Biochemist: This site on 1-pyrroline-5-carboxylate dehydrogenase, from a Betaproteobacteria bacterium, mixes exposed hydrophobic side chains with arginines and glutamates. How does a nanobody cover the greasy parts while accommodating both charges?

The target sequence is MLTGLLANPLYVRVRKNQFRVRSLESAKEATFDAQPPFTTARLLIGQFLAAESALKRAVKEMSKGGIFAVSPQVLIQPLEMLEGGLSEVEERALREVAMGAGASKVVVWVGRELTDAEVRDKLSGK

The starting nanobody is QVQLQESGGGLVQPGGSLRLSCAASGSIKDFFLMGWYRQPPGKQREWVATIFFNGRTEYADSVKGRFAISRDNAKNTVYLQMNDLKPEDTAVYYCNAVRRGKESWGQGTQVTVSS

Predicted structure:
Amino acid sequence: MLTGLLANPLYVRVRKNQFRVRSLESAKEATFDAQPPFTTARLLIGQFLAAESALKRAVKEMSKGGIFAVSPQVLIQPLEMLEGGLSEVEERALREVAMGAGASKVVVWVGRELTDAEVRDKLSGK
Amino acid sequence: QVQLQESGGGLVQPGGSLRLSCAASGSIKDFFLMGWYRQPPGKQREWVATIFFNGRTEYADSVKGRFAISRDNAKNTVYLQMNDLKPEDTAVYYCNAVRRGKESWGQGTQVTVSS
């Protein structure tokens, strides 16, 4: 049985107005600053379309060099604005942004930063 | 794909009010958000207001206290009540929605605030 039939797994860490994207297949990692900015005073993902646009660009850039585009599987992790925990709107905003950037599967993670193996485990349904 | 149609724009004097409507072609119950953007003459489109699936609202600072966004799921419609209108509110107003990561836009309605 093929464990973790993962296609183009990406680890996306979110800070104010920024995505840090790591491709688990290539081990490449880059930081993408959003223009226009997406963080508002109350929400890390406050300007939804700005965030979606920035992550789309990041996913496209991290997929360069591939022969065939494959919809990414995304673990997305907010690293800031977590005072009082992650609200229902905030969690869904992260999920929706990743889906809008083309993800076929999204896991939202709050906690310590993860190793590549841990990201793969969580995307596999663990 | 859901289609969105704005209505309610027009010419109004400073200090006046307008109510914009955005009717969706289908159910809006499972939408993540609906919202309003505006494009002033010669400027880039800017965010105005958002209403989320759970009823939470957010507003741009320039409209807080003057504009109110609301939704009516039975009519599949989102409203923007605009009070105390100012010349700088003059713009084409666009409704948008996000459902399952996919965005939809209306074609816009003109609001002009002038003496």
């Amino acid at each position: 049985m093929l464990t973790g039939l993962l296609a183009n797994p990406l680890y996306v860490r979110v800070r104010k107005n920024q995505f840090r994207v790591r491709s688990l297949e290539s081990a490449k990692e880059a930081t993408f600053d959003a223009q226009p900015p997406f963080t508002t005073a109350r929400l890390l993902i406050g300007q939804f379309l700005a965030a979606e646009s920035a992550l789309k660009r990041a996913v496209k850039e991290m997929s360069k060099g591939g022969i065939f585009a494959v919809s990414p599987q995304v673990l997305i992790q907010p690293l800031e604005m977590l005072e009082g925990g992650l609200s229902e709107v905030e969690e869904r905003a992260l999920r929706e942004v990743a889906m809008g950037a083309g993800a076929s599967k999204v896991v939202v993670w709050v906690g310590r930063e993860l190793t590549d193996a841990e990201v793969r485990d969580k995307l596999s349904g663990k | 794909q859901v289609q969105l149609q704005e209505s309610g724009g027009g010419l109004v004097q400073p200090g006046g009010s307008l109510r914009l409507s955005c009717a969706a072609s289908g159910s809006i119950k499972d939408f993540f958000l609906m919202g309003w953007y505006r494009q002033p003459p010669g400027k880039q489109r800017e965010w105005v207001a958002t209403i989320f699936f759970n009823g939470r609202t957010e507003y741009a600072d320039s409209v807080k206290g003057r504009f109110a966004i609301s939704r009516d799921n039975a009519k599949n419609t989102v409203y923007l009540q605009m009070n105390d209108l100012k010349p700088e509110d003059t713009a084409v107003y666009y409704c948008n929605a996000v459902r399952r990561g996919k965005e939809s836009w209306g074609q816009g309605t003109q609001v002009t605030v002038s003496s």

Structural biologist: All structures and outcomes here are computed predictions, not measurements. Numbering is sequential along each chain, not by an antibody scheme. The target offers helical Phe48, Leu49, Glu52, Glu88, Val89, Arg92, Ala93 and Glu96, beside a loop bearing Thr40, Arg42 and Leu43.

Biochemist: The starting design is our incumbent, the one to beat. Does it bind better with E58Y?

Structural biologist: No, the prediction is far worse. Binder Glu58, in CDR2, rests against target Leu43. With tyrosine, no reliable pose emerges, so a clash from the ring is only a guess.

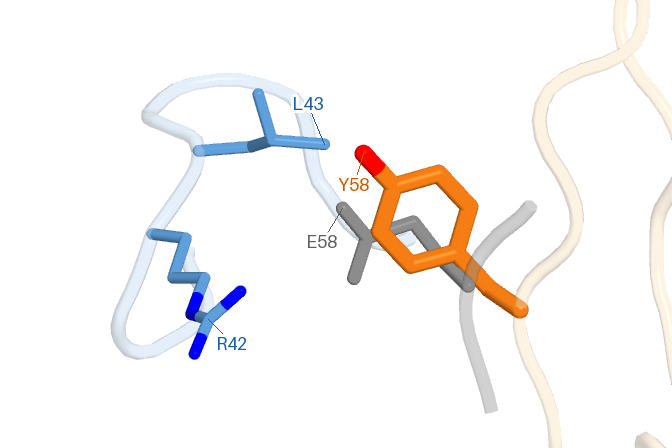
E58Y near target Arg42 and Leu43, with the old side chain gray, the new one orange and target residues blue. Each close-up shows one of several predicted models, with close polar atoms joined by dashes; the text follows the consensus of the predictions, so the two can differ.

Biochemist: Would L33F be expected to raise or lower binding?

Structural biologist: Lower it, most likely. Binder Leu33, in CDR1, touches target Phe48. A larger ring might not fit there, but the candidate's placement is too uncertain to tell.

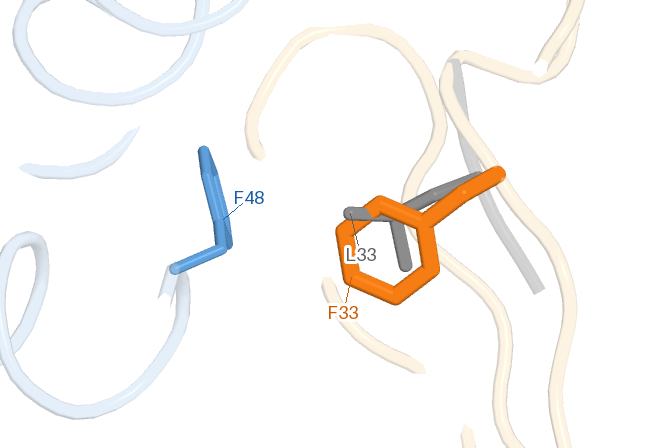
L33F beside target Phe48.

Biochemist: Does N54Y+G101Q weaken or strengthen the association?

Structural biologist: It greatly weakens the predicted association. Binder Asn54 only grazes target Glu88 and Val89, while Gly101 in CDR3 makes a backbone hydrogen bond to target Glu96. Glutamine could restrict that backbone, but the pose is unreliable and either mutation may be responsible.

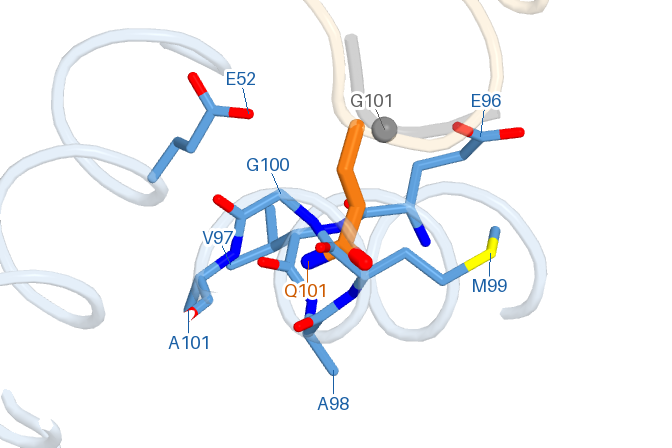
G101Q laid onto the earlier design's pose, with target Glu52 and Glu96 through Ala101.

Biochemist: Is binding better with F52M+E58Q?

Structural biologist: No, it is modelled as worse. Binder Phe52, in CDR2, lies on target Val89, and Glu58 on target Leu43. The candidate gives up a rigid ring and a charge together, and without a trustworthy pose I cannot separate their effects.

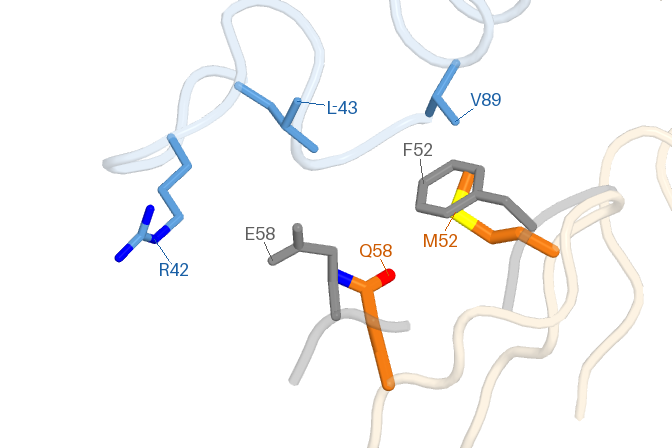
F52M+E58Q with target Arg42, Leu43 and Val89.

Biochemist: Should F31I raise or lower binding?

Structural biologist: Raise it greatly, by prediction, making this the incumbent. Either side chain at this CDR1 position merely brushes target Arg92, so direct contact does not explain the gain. Binder Glu58 acquires a salt bridge to target Arg42, perhaps reflecting a shift in how the nanobody sits.

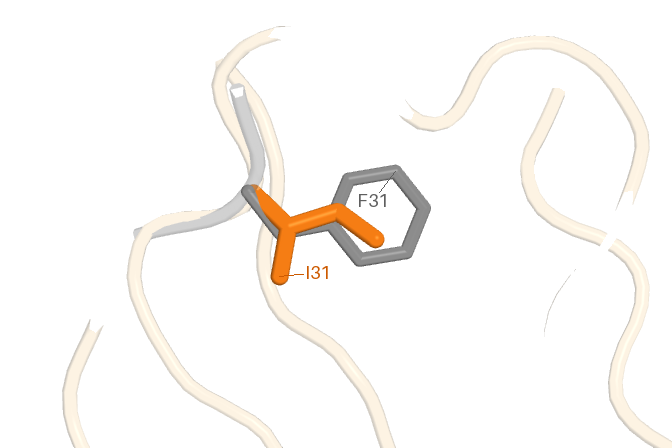
F31I, with no target residue close enough to draw.

Biochemist: Does E58D+R100N weaken or strengthen the association?

Structural biologist: It weakens it in the model. The shorter binder Asp58 keeps touching target Leu43 but trades the Arg42 salt bridge for a hydrogen bond to target Thr40. In CDR3, Arg100's backbone bond to target Glu96 disappears, and Asn100 scarcely reaches Glu96 or Met99. Either loss could matter.

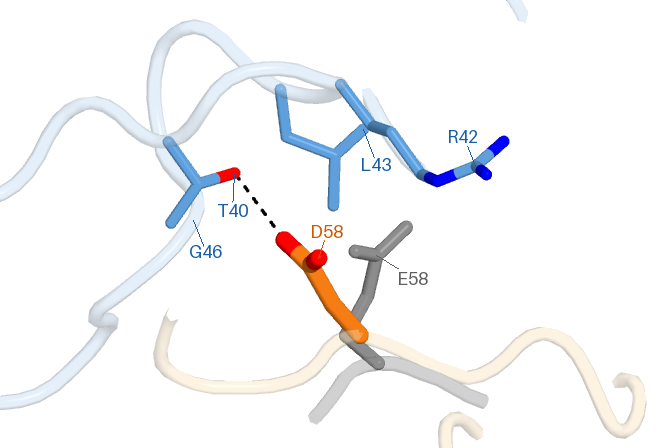
E58D with target Thr40, Arg42, Leu43 and Gly46.

Biochemist: Does it bind better with E58D alone?

Structural biologist: No, predicted binding is about the same, so the incumbent stays. Binder Asp58 makes the same trade, and the bond to target Thr40 apparently compensates for the salt bridge. That points to R100N as the previous candidate's liability.

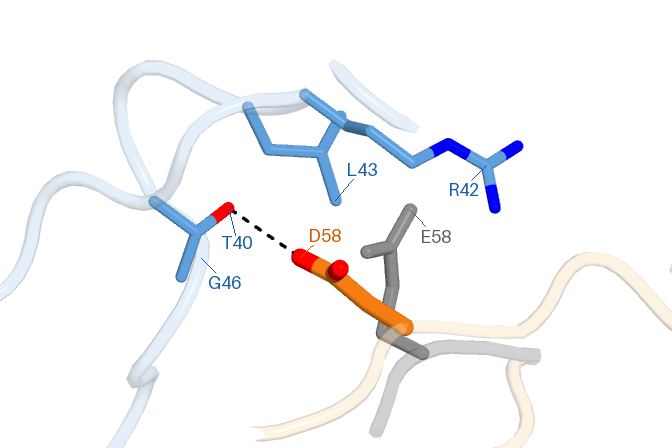
The single mutation E58D among target Thr40, Arg42, Leu43 and Gly46.

Biochemist: Would E58D+E103T raise or lower binding?

Structural biologist: Raise it, the prediction says, and both mutations enter the incumbent. Binder Glu103, in CDR3, touches target Leu49 but sits near the similarly charged target Glu52. Threonine keeps the contact without the repulsion. Asp58 bonds to target Thr40 and now leans on Arg42. Since E58D alone makes little difference, E103T probably supplies the gain.

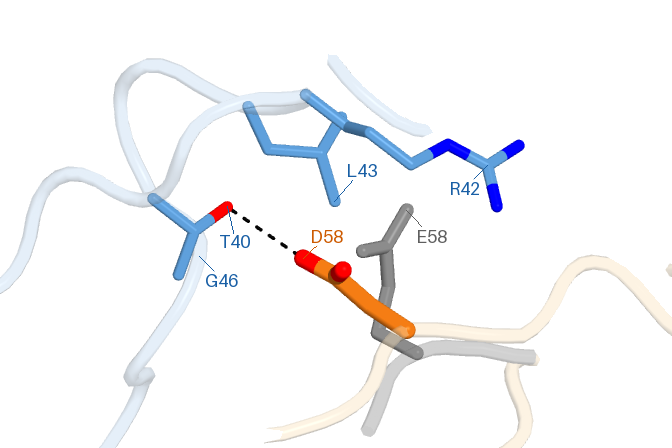
E58D in this candidate, near target Thr40, Arg42, Leu43 and Gly46.

Biochemist: Does F32Y+G101R weaken or strengthen the association?

Structural biologist: It weakens it sharply in the prediction. Binder Phe32, in CDR1, nestles among target Phe48, Arg92, Ala93 and Glu96, where a hydroxyl might be hard to accommodate. Arginine also replaces the flexible Gly101 that bonds to Glu96. No convincing pose forms, leaving both explanations open.

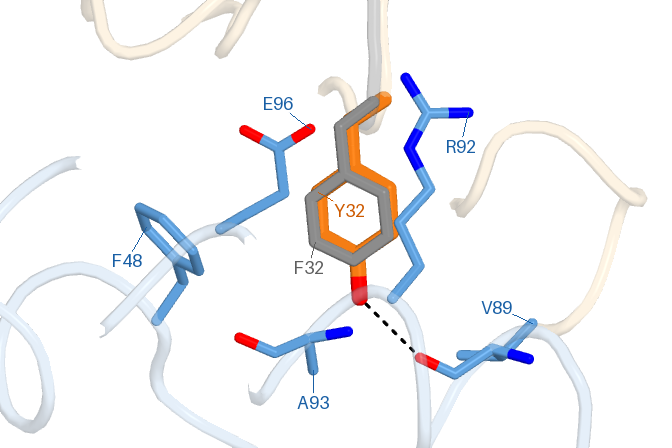
F32Y amid target Phe48, Val89, Arg92, Ala93 and Glu96.

Biochemist: Does it bind better with I31Y?

Structural biologist: No, worse, as computed. Binder Tyr31 skims target Arg92 just as isoleucine does. Both aromatics at this position trail isoleucine, which suggests an indirect effect on CDR1's shape.

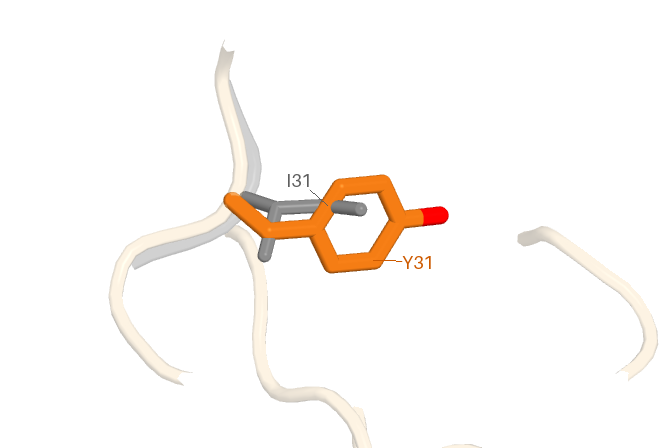
I31Y, with no target residue near enough to show.

Biochemist: Would F53Y+R56L be expected to raise or lower binding?

Structural biologist: Raise it, most likely, and this candidate becomes the incumbent. In CDR2, binder Phe53 lies against target Glu88, Val89 and Arg92; tyrosine keeps Val89 and hydrogen-bonds to Glu88. Binder Arg56 touches target Leu43 but puts a positive charge near target Arg42, whereas uncharged leucine rests on both. Binder Phe32 also gains contact with Val89. Either mutation could be helping.

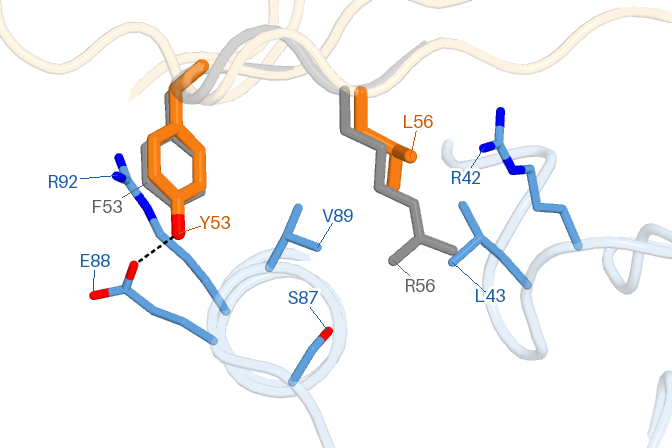
F53Y+R56L with target Arg42, Leu43, Glu88, Val89 and Arg92.

Biochemist: Does Y53V+R100Y weaken or strengthen the association?

Structural biologist: It is predicted to weaken it. Binder Val53 loses target Glu88 and Val89 and hardly reaches Arg92. Tyr100 restores a backbone bond to target Glu96, which Arg100 only grazes in this incumbent. The lost ring is a plausible cause, though neither mutation is isolated.

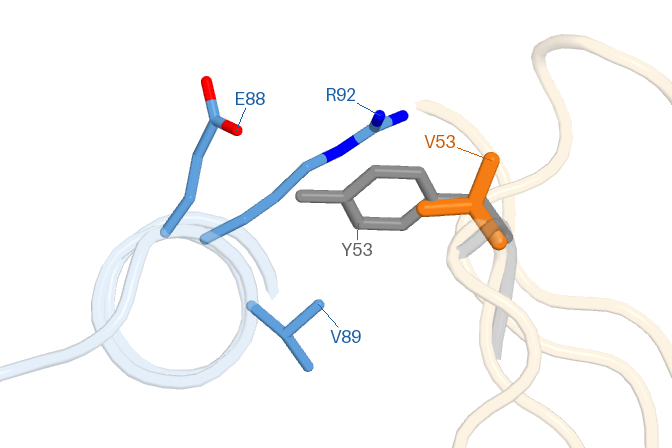
Y53V near target Glu88, Val89 and Arg92.

Biochemist: Is binding better with Y53F?

Structural biologist: No, about the same in the model, so Tyr53 stays. Binder Phe53 gives up the hydrogen bond but covers target Glu88, Val89 and Arg92, while Phe32 loses its Val89 contact. The hydroxyl seems dispensable, implying that R56L drives the earlier improvement.

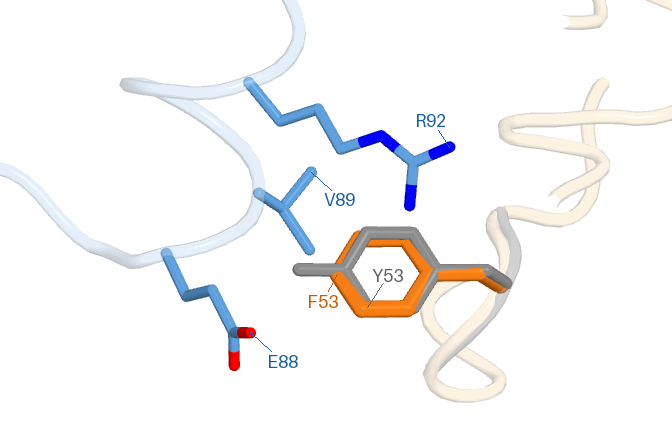
Y53F against target Glu88, Val89 and Arg92.

Biochemist: Should F32V+D58E raise or lower binding?

Structural biologist: Lower it, according to the prediction. Binder Val32 retains target Arg92 and Glu96 but loses Phe48, Val89 and Ala93. Binder Glu58 keeps the Thr40 bond and regains the Arg42 salt bridge. The two acids perform similarly in the earlier comparison, so I suspect the lost hydrophobic contact.

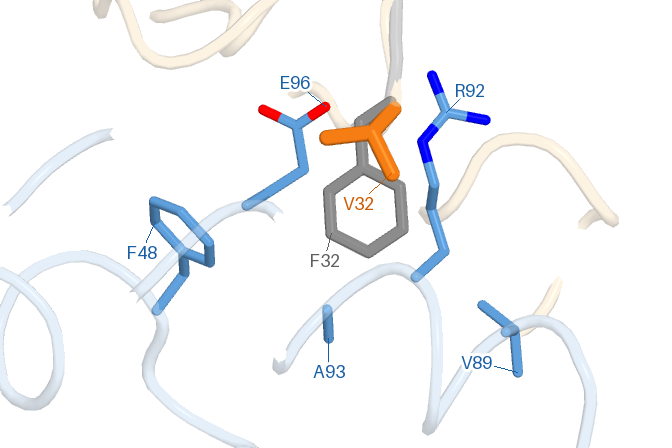
F32V with target Phe48, Val89, Arg92, Ala93 and Glu96.

Biochemist: Does F52W+N54K weaken or strengthen the association?

Structural biologist: It weakens the computed association, and the incumbent stands. Binder Trp52 extends beyond target Leu43 and Val89 to Gly46, Phe48 and Ala93, and Lys54 adds a salt bridge to target Glu88. However, binder Asp30 loses its backbone bond to target Arg92, and Phe32 loses Val89. The extra bulk may displace CDR1.

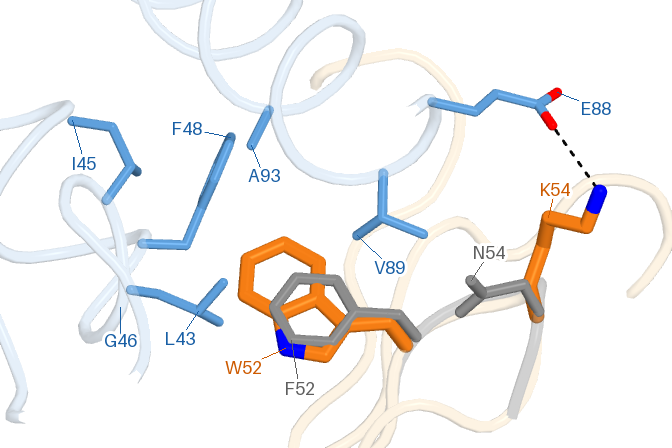
F52W+N54K near target Leu43, Gly46, Phe48, Glu88, Val89 and Ala93.

Biochemist: Which design is best overall?

Structural biologist: The one carrying F31I+F53Y+R56L+E58D+E103T. It has a confidently modelled interface and far better predicted binding than the start.

Its sequence is QVQLQESGGGLVQPGGSLRLSCAASGSIKDIFLMGWYRQPPGKQREWVATIFYNGLTDYADSVKGRFAISRDNAKNTVYLQMNDLKPEDTAVYYCNAVRRGKTSWGQGTQVTVSS

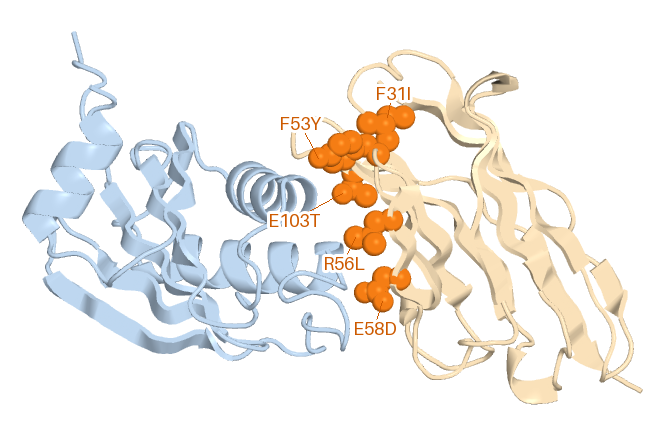
The final complex, with the target pale blue, the binder pale orange and side chains that differ from the start as orange spheres.

Biochemist: So what does this target want from a binder?

Structural biologist: The predictions favor hydrophobic cover: binder Phe32, Leu33 and Val98 on target Phe48, Phe52 and either phenylalanine or tyrosine at 53 on target Val89, and framework Tyr37 and Trp105 on target Leu49. Backbone bonds from binder Asp30 and Gly101 reach target Arg92 and Glu96. Binder position 58 suits either acid near target Thr40 and Arg42, and isoleucine suits 31.

They also favor uncharged binder Leu56 and Thr103, avoiding like charges beside target Arg42 and Glu52. Avoid aromatics at binder 31, phenylalanine at 33 and tyrosine at 58. Be cautious about replacing binder Phe32, Phe52, Arg100 or Gly101, although that evidence comes from paired mutations. Extra contacts and salt bridges do not by themselves ensure better predicted binding.